# Fitting a minibinder to a phage head closure protein

A tyrosine sits on a strand of the phage head closure protein from Variovorax, near a helix rich in alanine and valine. Together they offer a largely nonpolar site, with charged residues around its edge, for a three-helix minibinder of 69 residues.

Target sequence: MRAGALRRRVTLQSRSTDRDAYGQQSNVWTDYMTEVPADVQSLTGRALEVAQSVYSEVSHLIVVRYSDLLSDPAKVATLRAVYVNGGTTRYFNIGAAINVDEFNREINLYASEGLNRG

Starting binder: DRLRKEVLEFFKRILDEFIAAGELNAERVRLAFAEYAKANGLSPEEVQQLFQEAVFDVVRRLQREDEDQ

Modelled complex:
């Protein structure tokens, strides 16, 4: 992969399950990894249909560099990605994570764009 | 390992055949992969990982092809 392919920045966040002072489940997301270099691609056509076989709500593919903090696919699938572009903040729910080629170079995320689901 | 690579290539070939035939859908893909994995003694976790990996490879190829327009 070319170094310039990761031209965007995303912040990965984990959701708190703590309850607030009123006993309601907190809908708080805390930073897990900030300003992560990423490639963010929308999926259309046949690529979208194929990706839906993994994650039916998928809309985007997000590629980031490997990190030991992302080595557990089950943990990564609980995170969301926050992407700020041109003054607009976009949110992505992560449905699946893949460590490509076992060389620990890239993590590939099947993501759905939307409001904070959870 | 070598079995893992062989299964991955088979999954990608099956995906390509469904795409070429215009018969791609998630249920048919999963059924074809499950039958092959069962025949080769793969665990459910191995099947899921290889399935997701094969799908990702095909998705990246299809995205690259669409960008060439």
């Amino acid at each position: 992969m070319r170094a310039g392919a990761l031209r965007r920045r995303v912040t990965l966040q984990s959701r708190s399950t703590d309850r607030d002072a009123y006993g309601q489940q907190s809908n708080v997301w805390t930073d897990y990894m900030t300003e992560v270099p990423a490639d963010v691609q929308s999926l259309t056509g046949r690529a979208l249909e194929v990706a839906q076989s993994v994650y039916s709500e998928v809309s985007h593919l997000i590629v980031v560099r490997y990190s030991d903090l992302l080595s557990d696919p089950a943990k990564v699938a609980t995170l969301r990605a926050v992407y700020v572009n041109g003054g607009t903040t976009r949110y992505f729910n992560i449905g699946a994570a893949i460590n490509v080629d076992e060389f620990n170079r890239e993590i590939n995320l099947y993501a759905s764009e939307g409001l904070n689901r959870g | 390992d070598r079995l893992r690579k062989e299964v991955l290539e088979f999954f990608k070939r099956i995906l390509d055949e469904f795409i070429a035939a215009g018969e791609l859908n998630a249920e048919r893909v999963r059924l074809a992969f499950a039958e092959y994995a069962k025949a080769n003694g793969l665990s459910p976790e191995e099947v899921q990982q290889l399935f997701q990996e094969a799908v990702f490879d095909v998705v990246r190829r299809l995205q690259r092809e669409d960008e060439d327009q």

All structures and binding outcomes here are model predictions rather than measurements. Each round tries substitutions on the working design, the best so far. Residues belong to the binder unless marked as the target's.

## Helix 3 and the acidic edge

Q: If the working design acquires Glu53→Lys + Asp66→Trp, which way does binding move?

A: Probably nowhere; the prediction stays flat. On helix 3, Lys53 replaces a like-charge encounter with target Asp101 by a salt bridge to target Glu102. The pose shifts and packing on target Ile98 is lost, perhaps cancelling the benefit. Position 66 only grazes the target either way.

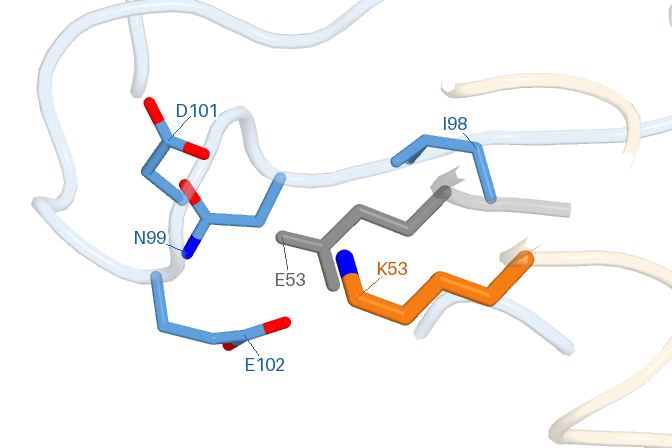
Glu53→Lys, with the old side chain gray, the new one orange, and target residues including Asp101 and Glu102 blue. In every panel, a dashed line is a polar contact in that particular model; the discussion ignores those that don't recur across predictions.

Q: Does Val59→Phe + Gln63→Leu weaken the interaction?

A: Yes, greatly, in the prediction, and no reliable pose emerges. Phenylalanine may overfill Val59's space against target Ala47, Val50 and Ala51, while leucine's side chain cannot reproduce Gln63's hydrogen bond to the backbone of target Ser42.

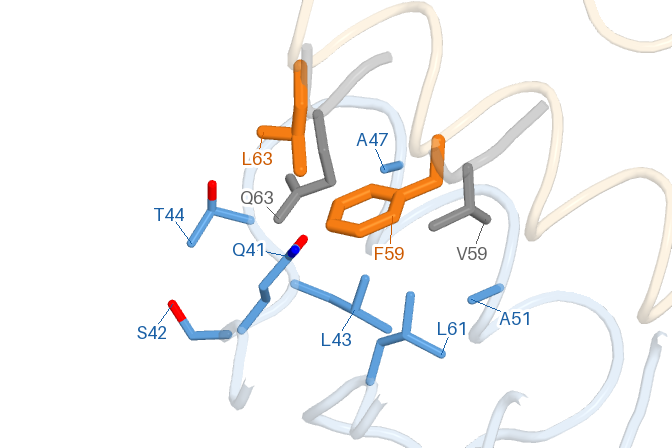
Val59→Phe + Gln63→Leu beside target Ser42, Ala47 and Ala51.

Q: True or false: Arg4→Gln + Glu53→Lys outperforms the working design?

A: False; they are predicted to tie. Position 4, on helix 1, makes no lasting contact. This time Lys53 forms no salt bridge and merely brushes target Ile98.

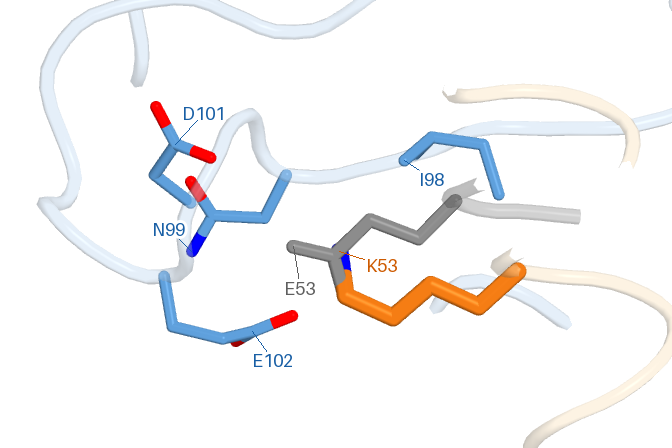
Glu53→Lys near target Ile98 and Glu102.

Q: Would Glu53→Arg + Val59→Ala outcompete the working design?

A: Yes, it is predicted to, and both substitutions carry forward. Arg53 packs against target Glu102 and forms a salt bridge with it. Ala59 still meets the target helix, and Phe56 gains target Ala51, Val54 and Ala96. Either substitution could be responsible.

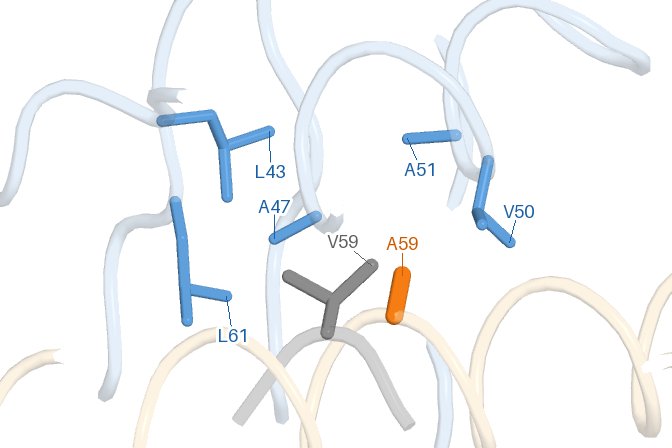
Val59→Ala facing target Ala47, Val50 and Ala51.

## The nonpolar centre and its flanks

Q: Which binds more strongly, Phe56→His + Val58→Met or the working design?

A: The working design, by prediction. Midway along helix 3, Phe56 nestles among target Ala51, Val54, Tyr55, Ala96, Ile98 and Tyr110, whereas Val58 hardly reaches the target. The variant's placement is uncertain, but histidine may be too polar for that patch.

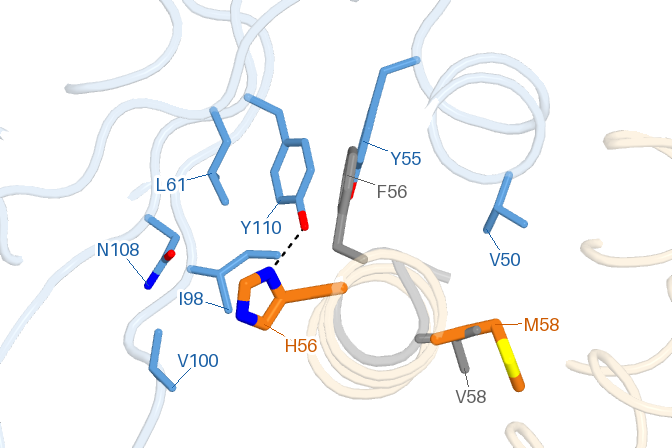
Phe56→His + Val58→Met with target Val50, Tyr55 and Tyr110.

Q: Suppose the working design takes on Leu24→Gln + Arg53→Thr. Where does binding go?

A: It is expected to stay level. Loop residue 24 lets go of target Glu49 and Val50, and Thr53 trades the salt bridge for packing against target Ile98. The bridge therefore looks dispensable here.

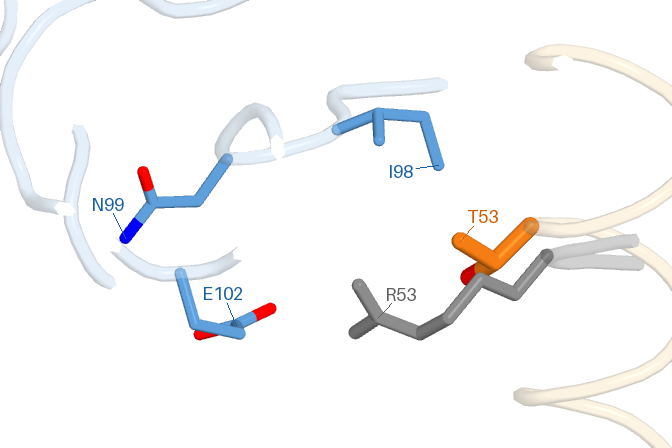
Arg53→Thr beside target Ile98 and Glu102.

Q: Does Ala26→Gln + Phe56→Ile loosen the binder's hold?

A: Yes, predicted binding falls sharply, leaving no dependable pose. On helix 2, Ala26 rests against target Ser53, where glutamine may not fit. Branched isoleucine may also be a poor replacement for Phe56's flat ring.

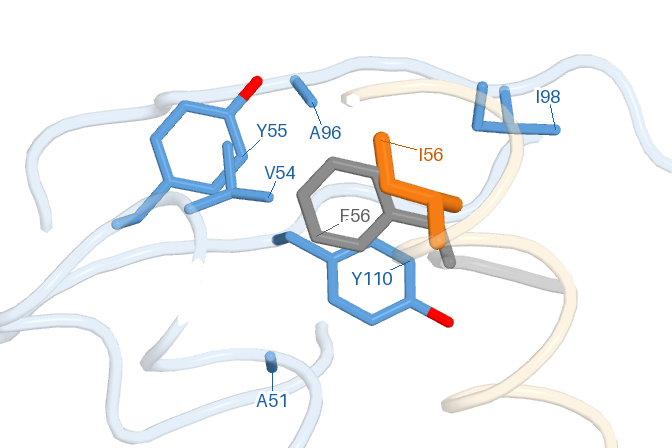
Phe56→Ile among target Tyr55, Ile98 and Tyr110.

Q: True or false: Phe51→Met + Arg60→Leu beats the working design?

A: True, in the model, and both helix 3 substitutions stay. Met51 keeps contact with target Val54. Leu60 gives up a salt bridge to target Glu106 and only skims the surface, while Gln63 gains a hydrogen bond to the backbone of target Thr44. These contacts do not clearly explain the gain.

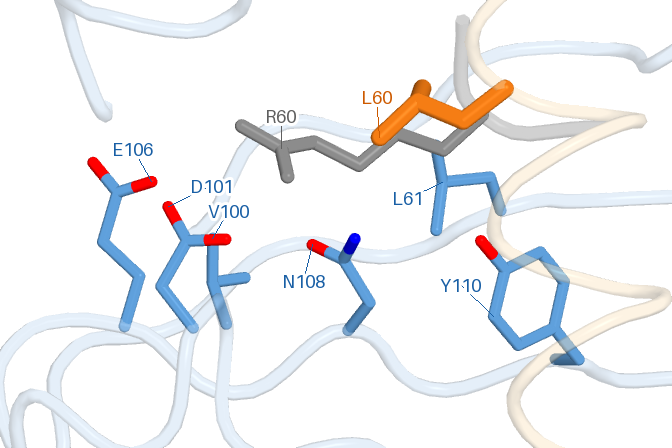
Arg60→Leu near target Glu106, Asn108 and Tyr110.

## Along helix 3 toward its C-terminal end

Q: Would leaving out Gln52→Met + Gln63→His mean missing a better binder?

A: No, predicted binding is about the same. Met52 picks up target Val54. His63 exchanges hydrogen bonds to the backbone of target Ser42 and Thr44 for one to target Gln41, plausibly an even trade.

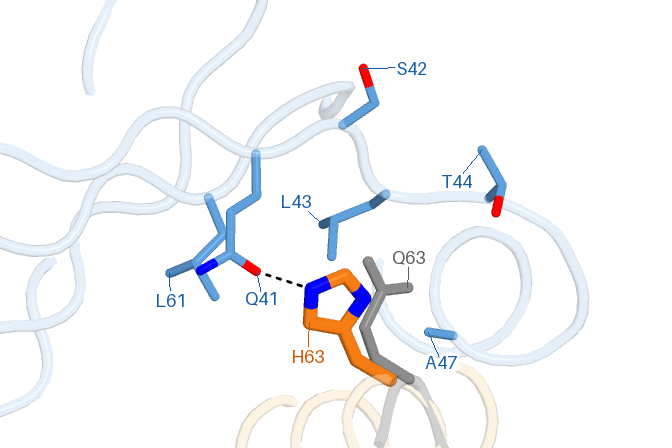
Gln63→His with target Gln41, Ser42 and Thr44.

Q: Would Ile19→Ala + Val55→Phe + Ala59→Leu + Arg64→Tyr win a contest with the working design?

A: No, it is predicted to lose by a wide margin. Phe55, Leu59 and Tyr64 all add contacts, but Ala19 on helix 1 withdraws from target Val50, Met51 leaves target Val54, and Arg53 loses its salt bridge. The extra bulk may keep helix 3 from seating well.

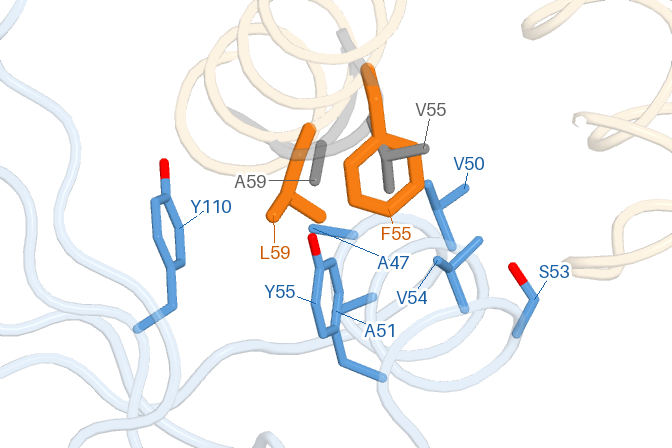
Ala59→Leu + Val55→Phe against target Val50, Ala51 and Val54.

Q: How does Ala59→Val + Asp66→Glu rank against the working design?

A: Its computed binding is weaker. Val59 reaches target Leu43, but Phe56 loses target Val54 and Ile98. Glu66 swaps a salt bridge with target Arg46 for a hydrogen bond to target Thr44, so the cost could lie at either position.

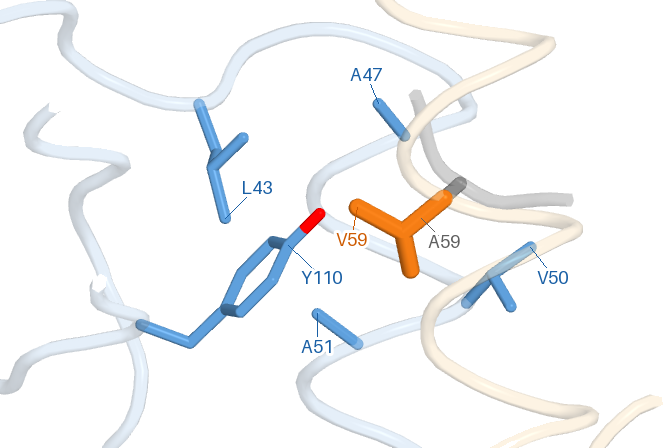
Ala59→Val beside target Leu43, Val50 and Ala51.

Q: With Phe56→Tyr + Gln63→Glu, which direction does binding take?

A: Steeply downward, the model predicts. Tyr56 keeps most of the ring's contacts but brings a hydroxyl into nonpolar surroundings. Glu63 loses the hydrogen bonds to the target backbone, perhaps because it lacks glutamine's amide donor.

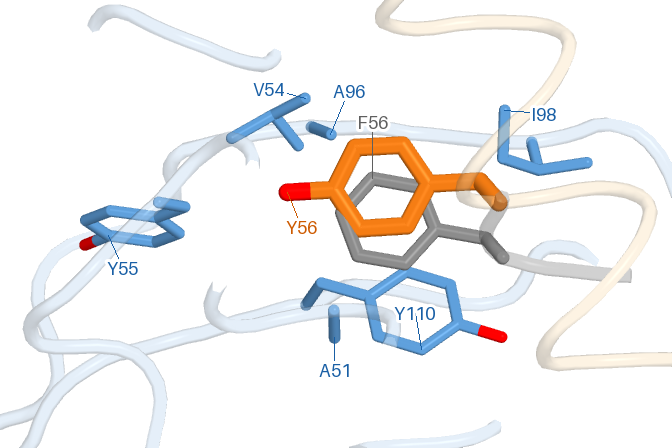
Phe56→Tyr among target Ala96, Ile98 and Tyr110.

Q: Is the interaction weakened by Arg53→Asp + Ala59→Val?

A: Yes, the predicted loss is large. Asp53 abandons target Ile98, Asn99 and Glu102, as might be expected of a short acid facing an acidic edge. Val59 touches target Tyr110, while Phe56 slips off target Ala51 and Val54.

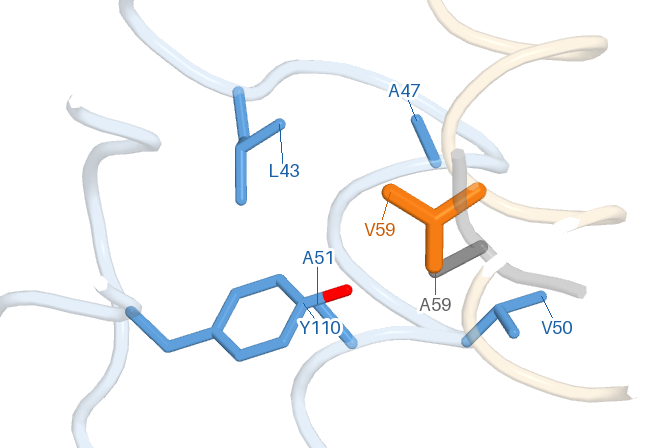
Ala59→Val with target Val50, Ala51 and Tyr110.

## The loop, helix 2 and the target helix

Q: True or false: Leu24→Glu + Phe56→Leu binds better than the working design?

A: False; it is predicted to fall far short. Glu24 gives up packing against target Val50 and puts a negative charge beside target Glu49. Leu56 remains nonpolar but no longer reaches target Tyr55 or Ala96. Both changes may hurt.

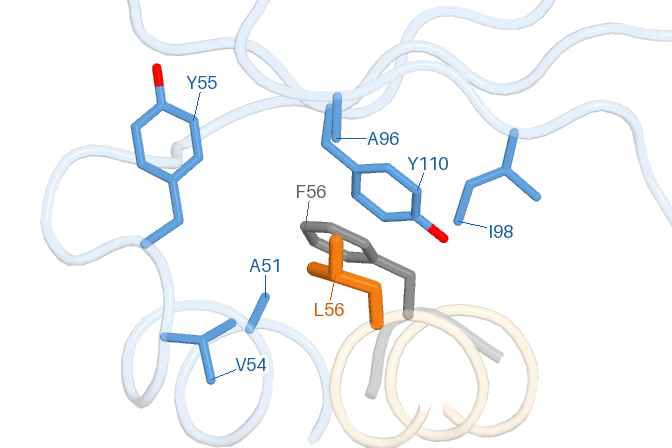
Phe56→Leu near target Tyr55, Ala96 and Tyr110.

Q: Would Val29→Ile + Ala37→Gly + Met51→Gln + Gln63→His outcompete the working design?

A: Yes, it is expected to, and all four are kept. On helix 2, Ile29 just reaches target Ser53 and Gly37 makes no stable contact. Gln51 still lies against target Val54, and His63 hydrogen-bonds to target Gln41. His63 also appears in an earlier tie, so the source of the gain is unclear.

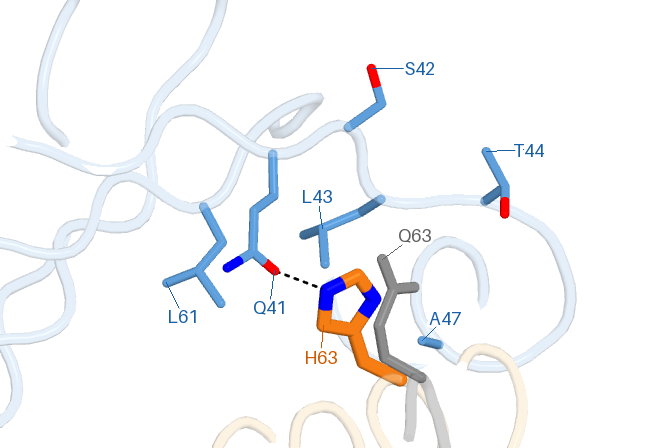
Gln63→His beside target Gln41 and Leu43.

Q: Would skipping Ala26→Gly + Ala59→Val mean missing a better binder?

A: Yes, modelled binding improves, and the pair joins the working design. Gly26 forms a backbone-to-backbone hydrogen bond with target Ser53, Val59 adds target Leu43, and Leu15, Leu24 and Ile29 gain packing on the target helix. Removing the methyl at 26 may allow a closer approach. Val59 also features in losing pairs, so its value probably depends on context.

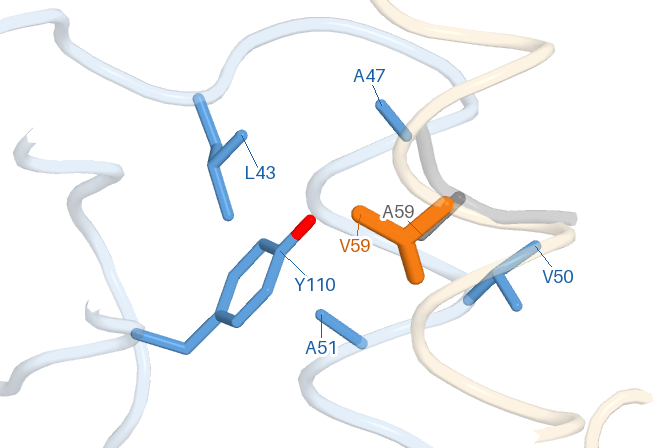
Ala59→Val facing target Leu43, Ala47 and Val50.

Q: Which is stronger, Leu24→Phe + Ile29→Met + Gln52→Met + Glu67→Asp or the working design?

A: The working design, by a large predicted margin. Phe24 keeps leucine's partners, and position 67 stays peripheral. Met29 loosens from target Val54, Met52 moves onto it from target Tyr55 and Ala96, and Gly26's hydrogen bond disappears. The close fit of helix 2 may be disturbed.

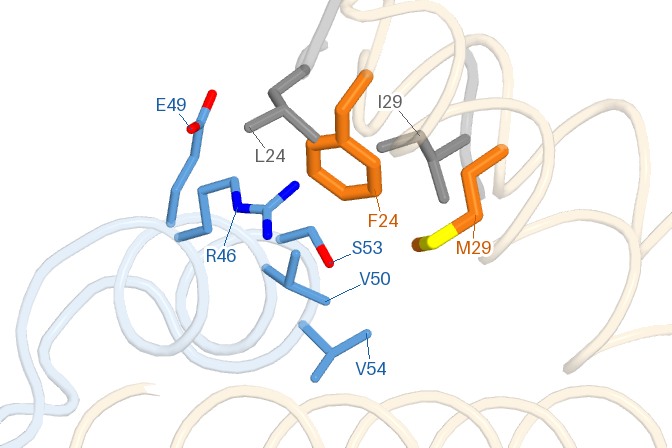
Leu24→Phe + Ile29→Met along target Glu49, Ser53 and Val54.

## The whole interface

The best design comes from the Ala26→Gly + Ala59→Val round and is predicted to bind far better than the start, with a confidently modelled interface. It carries Ala26→Gly + Val29→Ile + Ala37→Gly + Phe51→Gln + Glu53→Arg + Arg60→Leu + Gln63→His, with position 59 back at valine.

Final binder: DRLRKEVLEFFKRILDEFIAAGELNGERIRLAFAEYGKANGLSPEEVQQLQQRAVFDVVLRLHREDEDQ

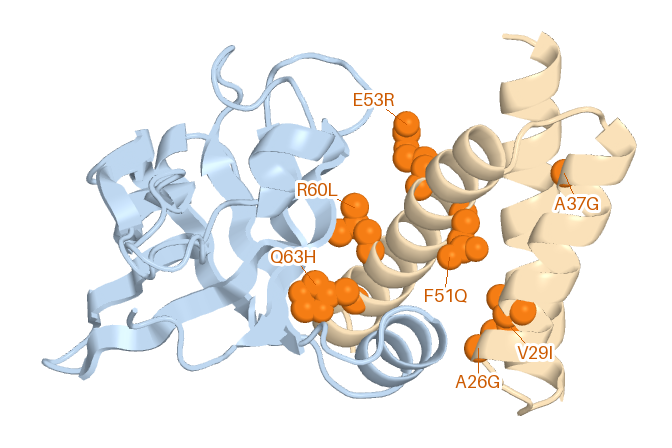
The final complex, with the target pale blue, the binder pale orange, and side chains that differ from the start as orange spheres.

The predictions favor phenylalanine at 56, against target Tyr55, Ala96, Ile98 and Tyr110. Every variant replacing it does worse, though each carries another substitution too. Along the target helix they favor compact nonpolar residues: valine at 55 and alanine or valine at 59, supported by Leu15, Ile19, Leu24, Ile29 and Leu62. Glycine at 26, tried together with Val59, appears to bring the backbone within bonding distance of target Ser53.

At the edges, they favor a hydrogen-bond donor at 63, either glutamine or histidine. Arginine at 53 complements target Glu102, although threonine is tolerated. The features to avoid, all inferred from combined substitutions, are acids introduced at 24, 53 or 63 and bulky side chains at 26, 55 or 59.